The target is a bacterial GIY-YIG domain-containing protein.

Target sequence: MSIKLPYYVYFLQSIKHGSFYIGVTNNIERRIKEHNRGQSKSTVTKRPWELKKIEKFSSIEEAYQRERWLKRQKSRIIIEKIIEDKNNIGE

Starting nanobody, numbered sequentially along its chain: QVQLVESGGGLVRTGGSLRLSCAASGSTLSGYFVKWYRQAPGLQREWIATIFSSGVITYASSVEGRFTGSRENEETVYLYLNNLEPEDTAVYYCEVIDLDTVRYYWGQGTQVTVSS

Co-folded model of the target and the binder:
Amino acid sequence: MSIKLPYYVYFLQSIKHGSFYIGVTNNIERRIKEHNRGQSKSTVTKRPWELKKIEKFSSIEEAYQRERWLKRQKSRIIIEKIIEDKNNIGE
Amino acid sequence: QVQLVESGGGLVRTGGSLRLSCAASGSTLSGYFVKWYRQAPGLQREWIATIFSSGVITYASSVEGRFTGSRENEETVYLYLNNLEPEDTAVYYCEVIDLDTVRYYWGQGTQVTVSS
């Protein structure tokens, strides 16, 4: 039995443009640092980025599935509702 | 459960400085991401900075160069406010994110008032 690293779907918002970026990573801190240092072509022009929310998954497949679903919605309203729904993991 | 307390606010004159603190009651903040934000009456919440567990920090453009975040020990995260202006008057809040449980915790805030 191996120790599995969790995977995260993360939500960023551009401070100067207000647009959202959604990604998948197993290391939130490193990935956000990369975005804000201009090391990702898709996010370099709208820096700085604020981390708004994360969602945790036990597998990369589940995380990518979530990411694809979110991107298919093409809906700012859905993204905003998810971001505002803090502690939506069971109590 | 994590209980957060912000402290260090107060009344200061334009050009002054303050140090805000964010601490968990009876616990440490090592391993948490800490966000600072502020809210003036009648305005929307404004993000100021995110301090990651390693101490790496991302700032909003409006405060970069004047405000500095710091993780100086495992128990407390700081926000140093320098060259304060009346427009910085607000209640300042910290919010922490636990990556293991994906839970968010926030405090009641600390008032910063900047007079001319």

All structures and binding effects here are model predictions, and experiments might show otherwise.

The binder's Phe52, in CDR2, rests against target helix residues Glu29 and Ile32, while its Arg103, in CDR3, grazes target Asn87 and Glu91. What does Phe52→Val + Arg103→Tyr do to the predicted strength of the complex? Nothing notable. Val52 loses Ile32, but binder Phe33 picks it up and Tyr103 meets Asn87, so the changes may cancel. The starting design remains the parent, the best design so far.

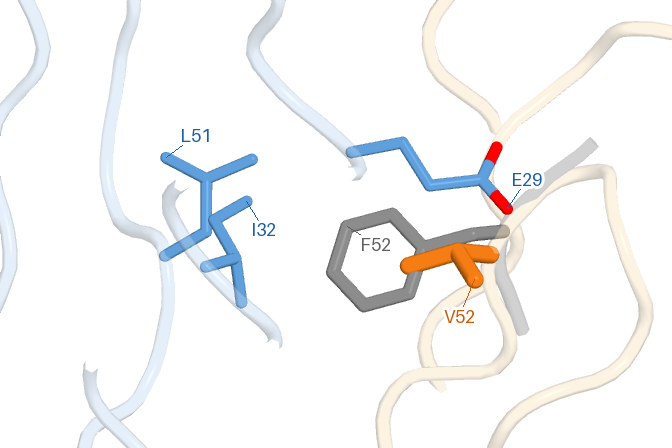
Phe52→Val beside target Glu29, Ile32 and Leu51, with the old side chain gray, the new one orange and target residues blue. Only one of the repeated predictions is pictured each time, with dashes for its possible hydrogen bonds; the discussion ignores those that don't recur across predictions.

In CDR1, Lys35 forms a salt bridge with target Glu50 and hydrogen-bonds to the target's Leu51 backbone; CDR2's Val56 touches target Lys33. Is this binder improved by Lys35→Gly + Val56→Ile? It appears not: predicted binding is far worse, and the model cannot place the binder reliably. Losing lysine's charge and reach is the likelier cause, though neither mutation is tested alone.

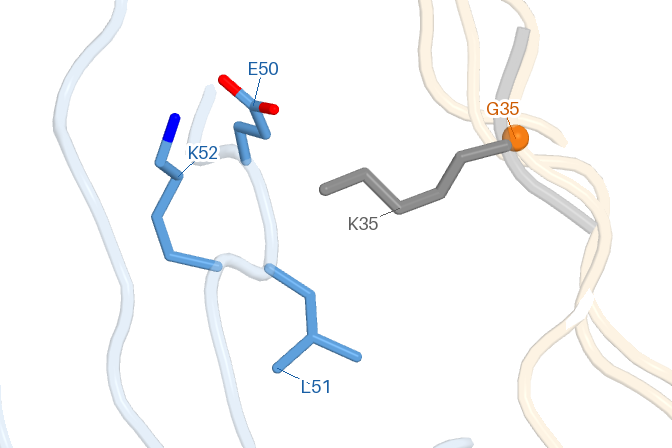
Lys35→Gly with target Glu50, Leu51 and Lys52.

In CDR3, Ile97 touches target Ile54. Binder Tyr104 lies against target Lys53, Lys86 and Asn87 and hydrogen-bonds to the Ile54 backbone. Does Ile97→Trp + Tyr104→His reduce affinity for the target? Yes, predicted affinity falls sharply, leaving no dependable pose. Tryptophan may crowd the target strand, and histidine may be too short for tyrosine's hydrogen bond.

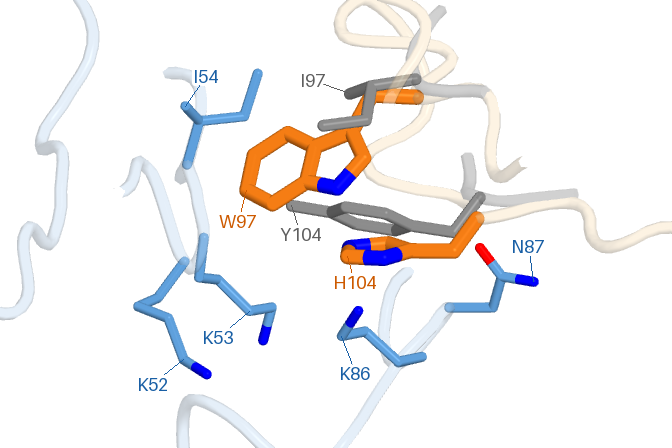
Ile97→Trp + Tyr104→His laid onto the parent's pose, with target Lys52, Lys53, Ile54, Lys86 and Asn87.

Back in CDR2, Phe52 touches target Glu29 and Ile32, and Thr58 only brushes target Asn36. Does the Phe52→Leu + Thr58→Val design bind more tightly than the parent? Yes, it is predicted to, and it becomes the parent. Leu52 adds target Lys33 to its contacts, Val58 settles against Asn36, and binder Phe33 reaches Ile32. Compact nonpolar side chains seem to fit this helix, despite small contact losses in CDR3.

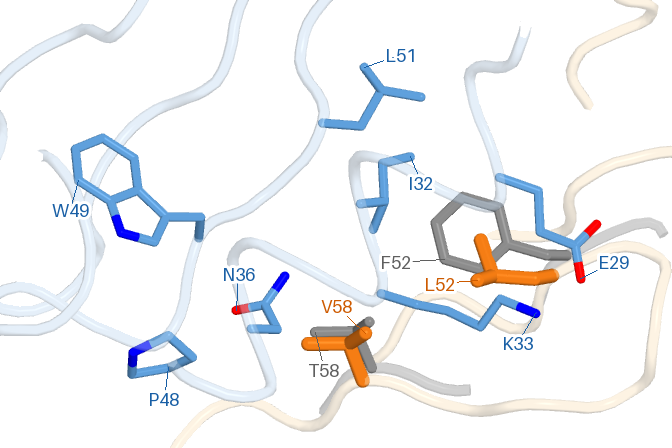
Phe52→Leu + Thr58→Val with target Glu29, Ile32, Lys33, Asn36, Pro48, Trp49 and Leu51.

The binder's Ile57 has no lasting target contact, its Asp100 backbone hydrogen-bonds to target Lys56, and its Arg103 now touches target Ile89. Is Ile57→Val + Asp100→Glu + Arg103→Glu predicted to give the better binder? No, a comparable one, so the parent stays. Glu100 adds a salt bridge with Lys56, while Glu103 loses Ile89. The new charge pair may be worth little, or the loss may offset it.

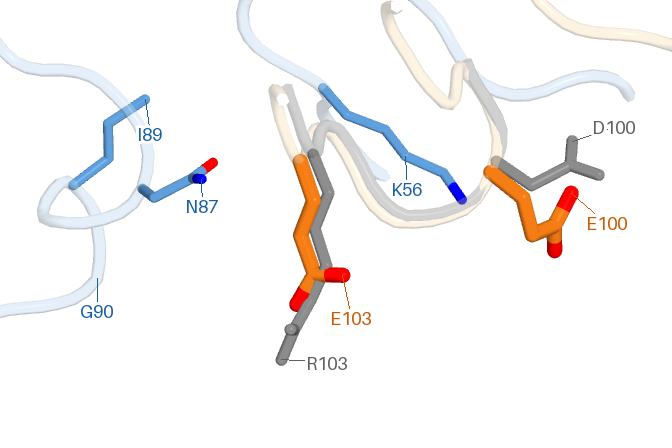
Asp100→Glu + Arg103→Glu with target Lys56, Asn87, Ile89 and Gly90.

Next to Arg103 and its contact with target Ile89, binder Tyr104 lies along target Lys53 and Lys86 and bonds to the Ile54 backbone. What does Arg103→Ser + Tyr104→Met do to the modelled strength of the complex? It weakens it. Ser103 loses contact, Met104 only skims the surface, and binder Leu99 leaves Ile54. Methionine has neither a flat ring nor a hydroxyl, which probably loosens CDR3.

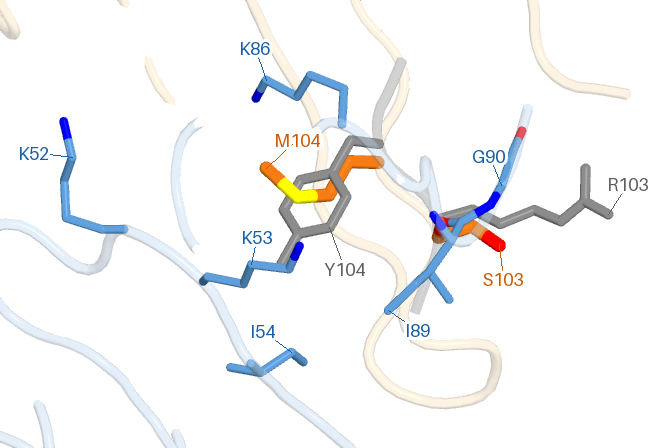
Arg103→Ser + Tyr104→Met with target Lys52, Lys53, Ile54, Lys86, Ile89 and Gly90.

The binder's Lys35 pairs with target Glu50, Leu52 covers target Glu29, Ile32 and Lys33, and Tyr104 holds the target strand at Ile54. Is the binder improved by Lys35→Arg + Leu52→Asp + Tyr104→Thr? Evidently not: predicted binding is much worse, with no trustworthy placement. Arginine keeps the charge but is bulkier, aspartate could repel Glu29, and threonine is short. Any of these could be responsible.

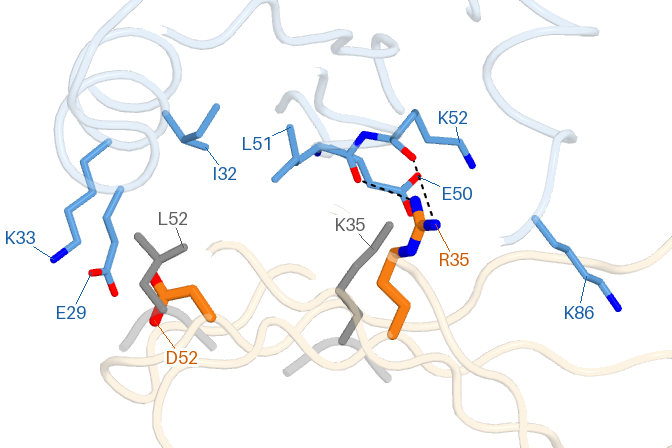
Lys35→Arg + Leu52→Asp with target Glu29, Ile32, Lys33, Glu50, Leu51, Lys52 and Lys86.

CDR1's Phe33 nestles among target Ile28, Glu29, Ile32 and Leu51, close to where binder Lys35 meets target Glu50. Does Phe33→Trp + Lys35→Tyr reduce the binder's affinity? Yes, computed affinity drops steeply, and the pose becomes uncertain. Larger rings may overfill this area, and tyrosine cannot form the salt bridge.

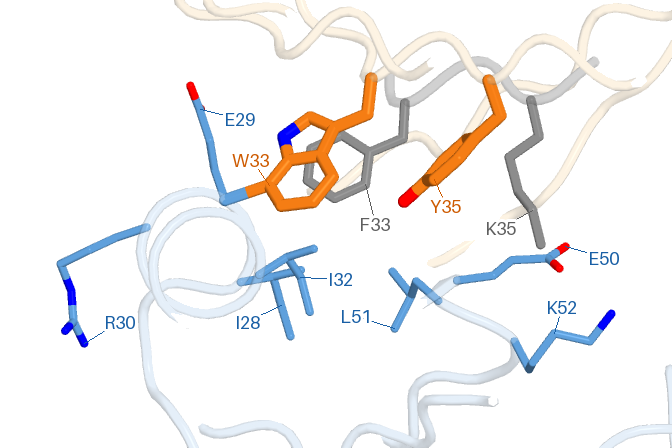
Phe33→Trp + Lys35→Tyr with target Ile28, Glu29, Arg30, Ile32, Glu50, Leu51 and Lys52.

In CDR3, Val102 sits against target Ile54 and Lys56, and Tyr104 offers its hydroxyl to the Ile54 backbone. Does Val102→Gly + Tyr104→Phe bind more tightly than the parent? No, predicted binding is weaker. Phe104 keeps the ring contacts with target Lys53 and Lys86 but loses the hydrogen bond, and Gly102 hardly reaches Ile54. Both losses plausibly slacken the hold on this strand.

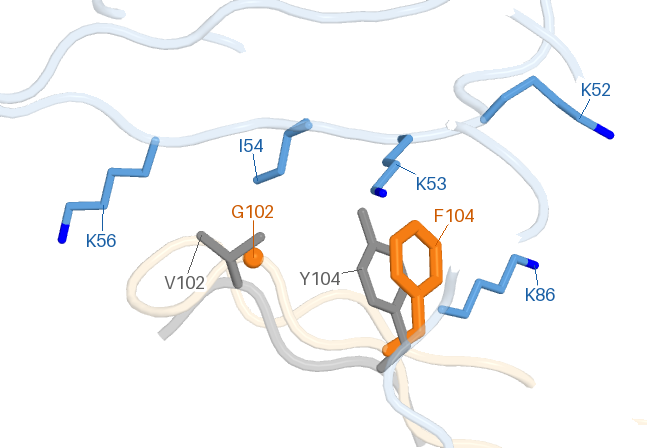
Val102→Gly + Tyr104→Phe with target Lys52, Lys53, Ile54, Lys56 and Lys86.

The binder's Ser53 hydrogen-bonds to target Glu29 through side chain and backbone, Val56 touches target Lys33, and the Asp100 backbone bonds to target Lys56. Is Ser53→Ile + Val56→Asp + Asp100→Ser predicted to be the better binder? Yes, and it takes over as parent. Ile53 and Ser100 keep the backbone bonds, while Asp56 forms salt bridges with target Lys33 and Arg37. These may outweigh its nearness to negative Glu29, although the three mutations share the credit.

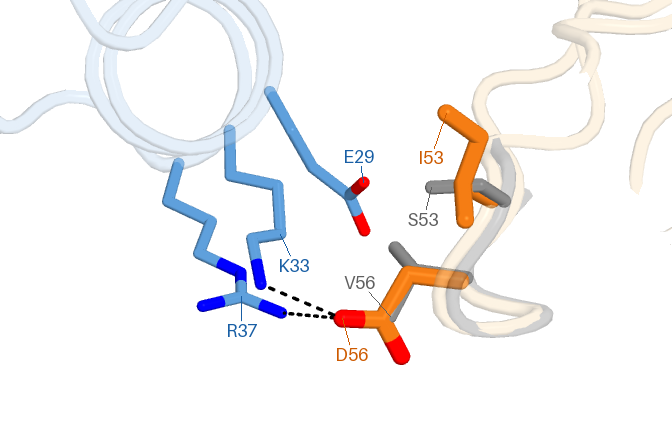
Ser53→Ile + Val56→Asp with target Glu29, Lys33 and Arg37.

Leu52 leans on the target helix, binder Ser54 hydrogen-bonds to target Glu29, and CDR3's Glu95 pairs with target Lys86. What does Leu52→Ser + Ser54→Pro + Glu95→Pro do to the predicted complex? It weakens it greatly, and no convincing pose emerges. Serine offers little nonpolar surface, while the prolines remove hydrogen-bond donors and a charge and may distort the backbone.

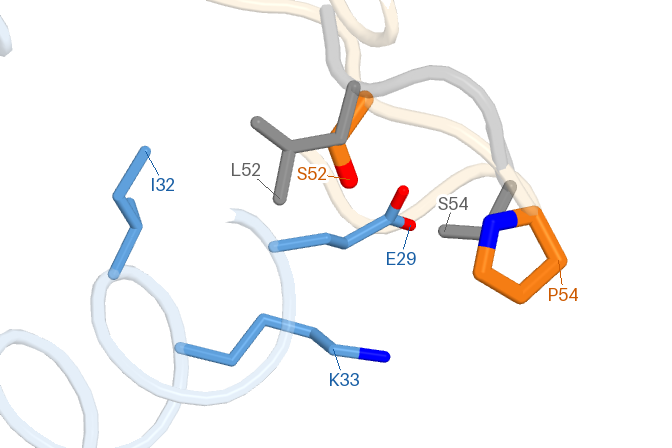
Leu52→Ser + Ser54→Pro laid onto the parent's pose, with target Glu29, Ile32 and Lys33.

At the interface's edges, binder Tyr59 brushes target Pro48, Arg103 touches target Ile89, and Tyr105 grazes target Gly90. Is the binder improved by Tyr59→Phe + Arg103→Ile + Tyr105→Pro? It seems not; predicted binding is far worse. Phe59 and Ile103 keep their predecessors' contacts and Pro105 has none, but elsewhere contacts shift and Asp56 loses target Arg37. These changes hardly explain so large a drop; proline may disturb the base of CDR3.

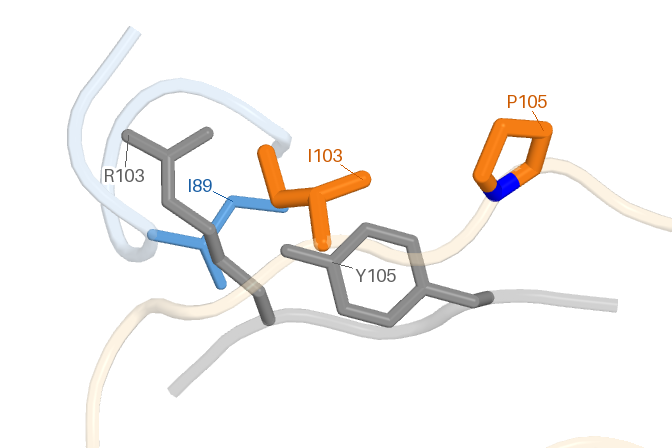
Arg103→Ile + Tyr105→Pro with target Ile89, the parent laid onto the new pose.

The binder's Ser54 hydrogen-bonds to target Glu29, and its Val102 touches target Ile54 and Lys56. Does Ser54→Thr + Val102→Leu reduce affinity? Yes, modelled affinity decreases. Thr54 keeps its bonds and presses against Glu29, and Leu102 also reaches target Glu55, but binder Leu99 loses a backbone hydrogen bond to target Tyr8. The added bulk may nudge the loops out of place, so more contact need not help.

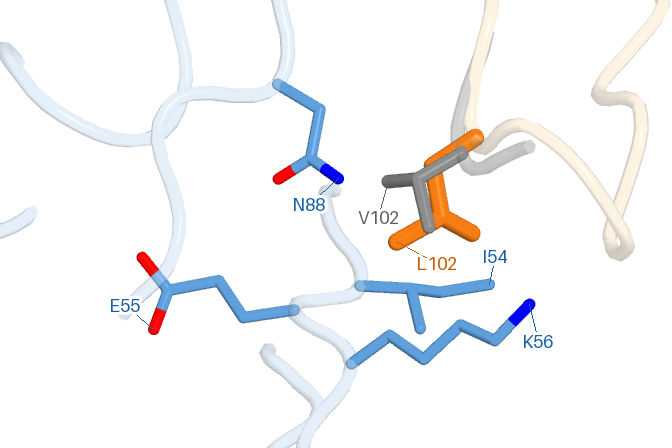
Val102→Leu with target Ile54, Glu55, Lys56 and Asn88.

Along the target helix, binder Leu52 covers Glu29, Ile32 and Lys33, binder Asp56 pairs with Lys33 and Arg37, and binder Val58 meets Asn36. Does Leu52→Phe + Asp56→Gly + Val58→Thr bind more tightly than the parent? No, it is predicted to bind far more weakly. Phe52 touches the same residues, but Gly56 loses contact and Thr58 only skims Asn36. Undoing an earlier gain while stripping position 56 probably costs CDR2 its fit.

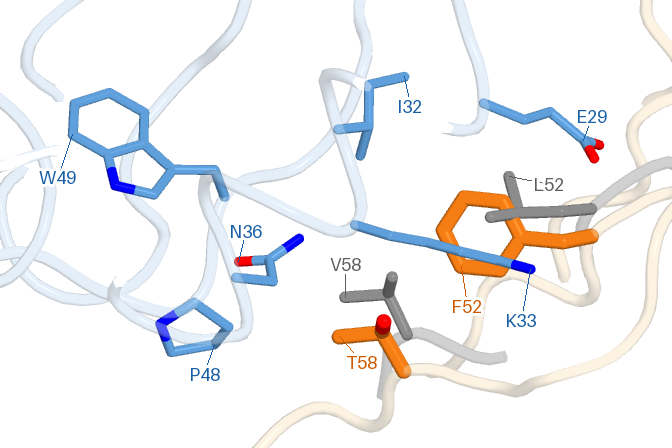
Leu52→Phe + Val58→Thr with target Glu29, Ile32, Lys33, Asn36, Pro48 and Trp49.

Asp56 bridges target Lys33 and Arg37, binder Tyr59 lightly touches target Pro48, and the Ser100 backbone bonds to target Lys56. Is Asp56→Ser + Tyr59→Asn + Ser100→Gly predicted to be the better binder? No, it is comparable, and the parent stays. Ser56 still touches Lys33, Gly100 keeps the backbone bond, and binder Trp47 gains target Trp49. The salt bridges thus look dispensable here, perhaps because repulsion from target Glu29 disappears with them.

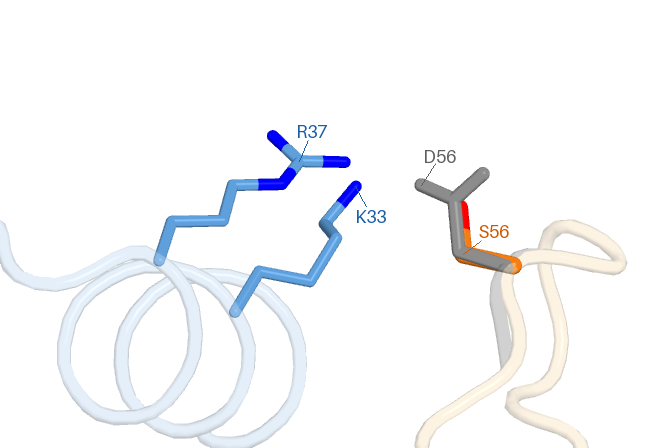
Asp56→Ser with target Lys33 and Arg37.

The binder's Phe33 contacts target Ile28, Glu29, Ile32 and Leu51, its Lys35 pairs with target Glu50, and its Val58 touches target Asn36. What does Phe33→Met + Lys35→His + Val58→Ile do to the computed strength of the complex? It lowers it. Ile58 keeps Asn36, but Met33 loses Ile28 and Ile32, and His35 gives up Glu50 and scarcely reaches Leu51. The damage probably lies in CDR1.

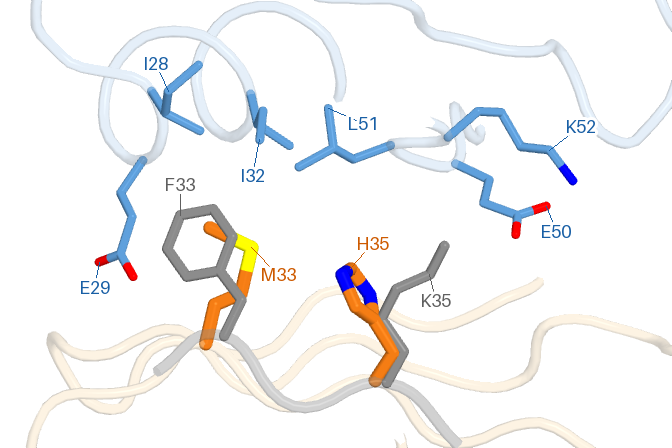
Phe33→Met + Lys35→His with target Ile28, Glu29, Ile32, Glu50, Leu51 and Lys52.

Leu52 spans target Glu29, Ile32 and Lys33, beside the salt bridges from binder Asp56 to Lys33 and Arg37. Is the binder improved by Leu52→Asn + Asp56→Glu? Apparently not, as predicted binding worsens. Asn52 touches only Glu29, Glu56 keeps only the Arg37 bridge, and contacts around target Glu50 rearrange. Binder Phe33 also leaves Ile32, so uncovering that nonpolar residue is a plausible cause.

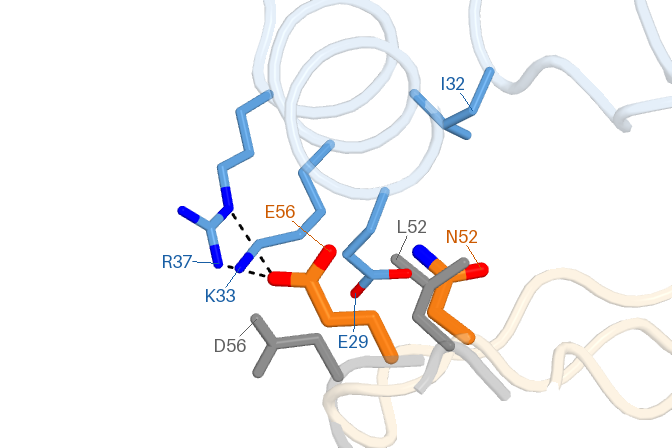
Leu52→Asn + Asp56→Glu with target Glu29, Ile32, Lys33 and Arg37.

In CDR3, the Leu99 backbone bonds to target Tyr8, and Arg103 touches target Ile89. Does Leu99→Pro + Arg103→Ser reduce affinity? No, predicted affinity holds steady, and the parent is kept. Pro99 preserves the bond, presumably through its carbonyl, while Ser103 just brushes target Asn88. Since Ser103 is tolerated here, Tyr104→Met looks the likelier culprit in their earlier pairing.

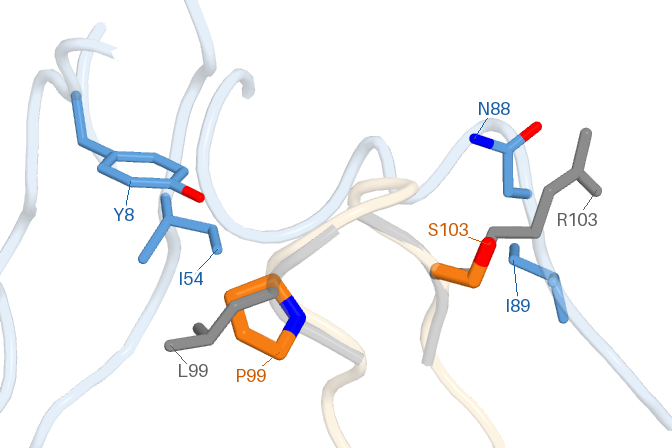
Leu99→Pro + Arg103→Ser with target Tyr8, Ile54, Asn88 and Ile89.

Neither Tyr32 in CDR1 nor Ile57 in CDR2 keeps a steady contact with the target. Does Tyr32→Lys + Ile57→Thr bind more tightly than the parent? Yes, according to the prediction, and both mutations are kept. The new residues make no lasting contact either, so the interface does not explain the gain. An indirect effect on loop shape is possible.

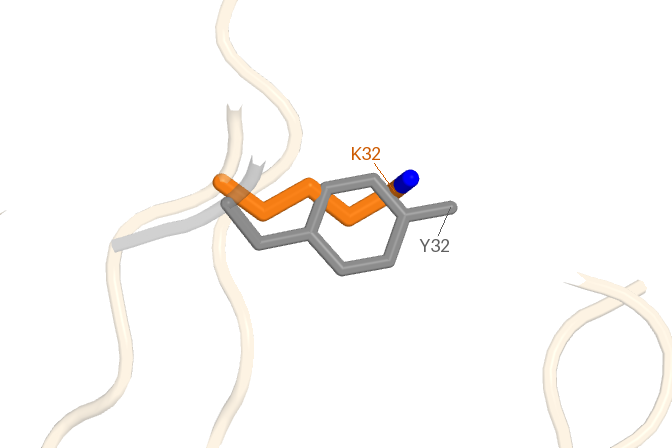
Tyr32→Lys, with no target residue near enough to be drawn.

This last design is the best overall, with a confidently modelled interface and far better predicted binding than the start. It carries Tyr32→Lys + Phe52→Leu + Ser53→Ile + Val56→Asp + Ile57→Thr + Thr58→Val + Asp100→Ser.

Final sequence: QVQLVESGGGLVRTGGSLRLSCAASGSTLSGKFVKWYRQAPGLQREWIATILISGDTVYASSVEGRFTGSRENEETVYLYLNNLEPEDTAVYYCEVIDLSTVRYYWGQGTQVTVSS

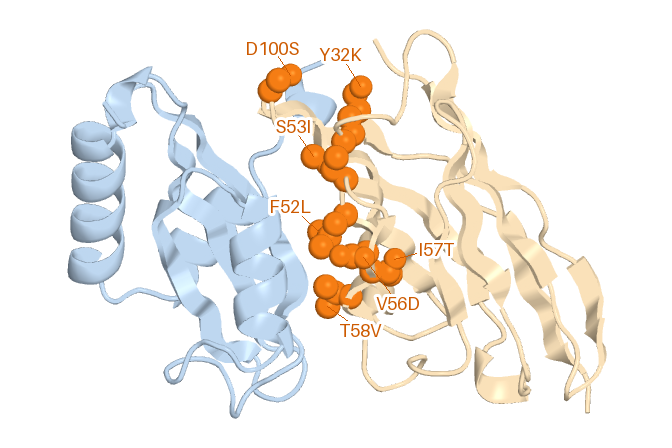
The whole final complex, target pale blue and binder pale orange, with side chains that differ from the start as orange spheres.

The predictions favor a binder that holds both the target's helix and its neighbouring strand. On the strand, they favor Lys35 reaching target Glu50 and the Leu51 backbone, Val102 against target Ile54 and Lys56, and Tyr104, whose ring lies along target Lys53 and Lys86 while its hydroxyl bonds to the Ile54 backbone. Every design replacing these residues fares worse, though always with other mutations alongside. Binder Tyr37 and Trp47 also meet Glu50, and Glu95 pairs with Lys86.

On the helix, they favor Phe33 and Leu52 covering the nonpolar patch around target Ile32, a small hydrogen-bond donor such as Ser54 at target Glu29, and Val58 against target Asn36. Position 56 suits aspartate facing target Lys33 and Arg37, although serine can serve. Positions 99 and 100 hydrogen-bond through the backbone and, like 103, tolerate varied side chains. The designs that fare poorly suggest avoiding polar residues at 52, extra bulk at 33, 54 or 102, glycine in place of a contacting side chain, and proline at 54, 95 or 105.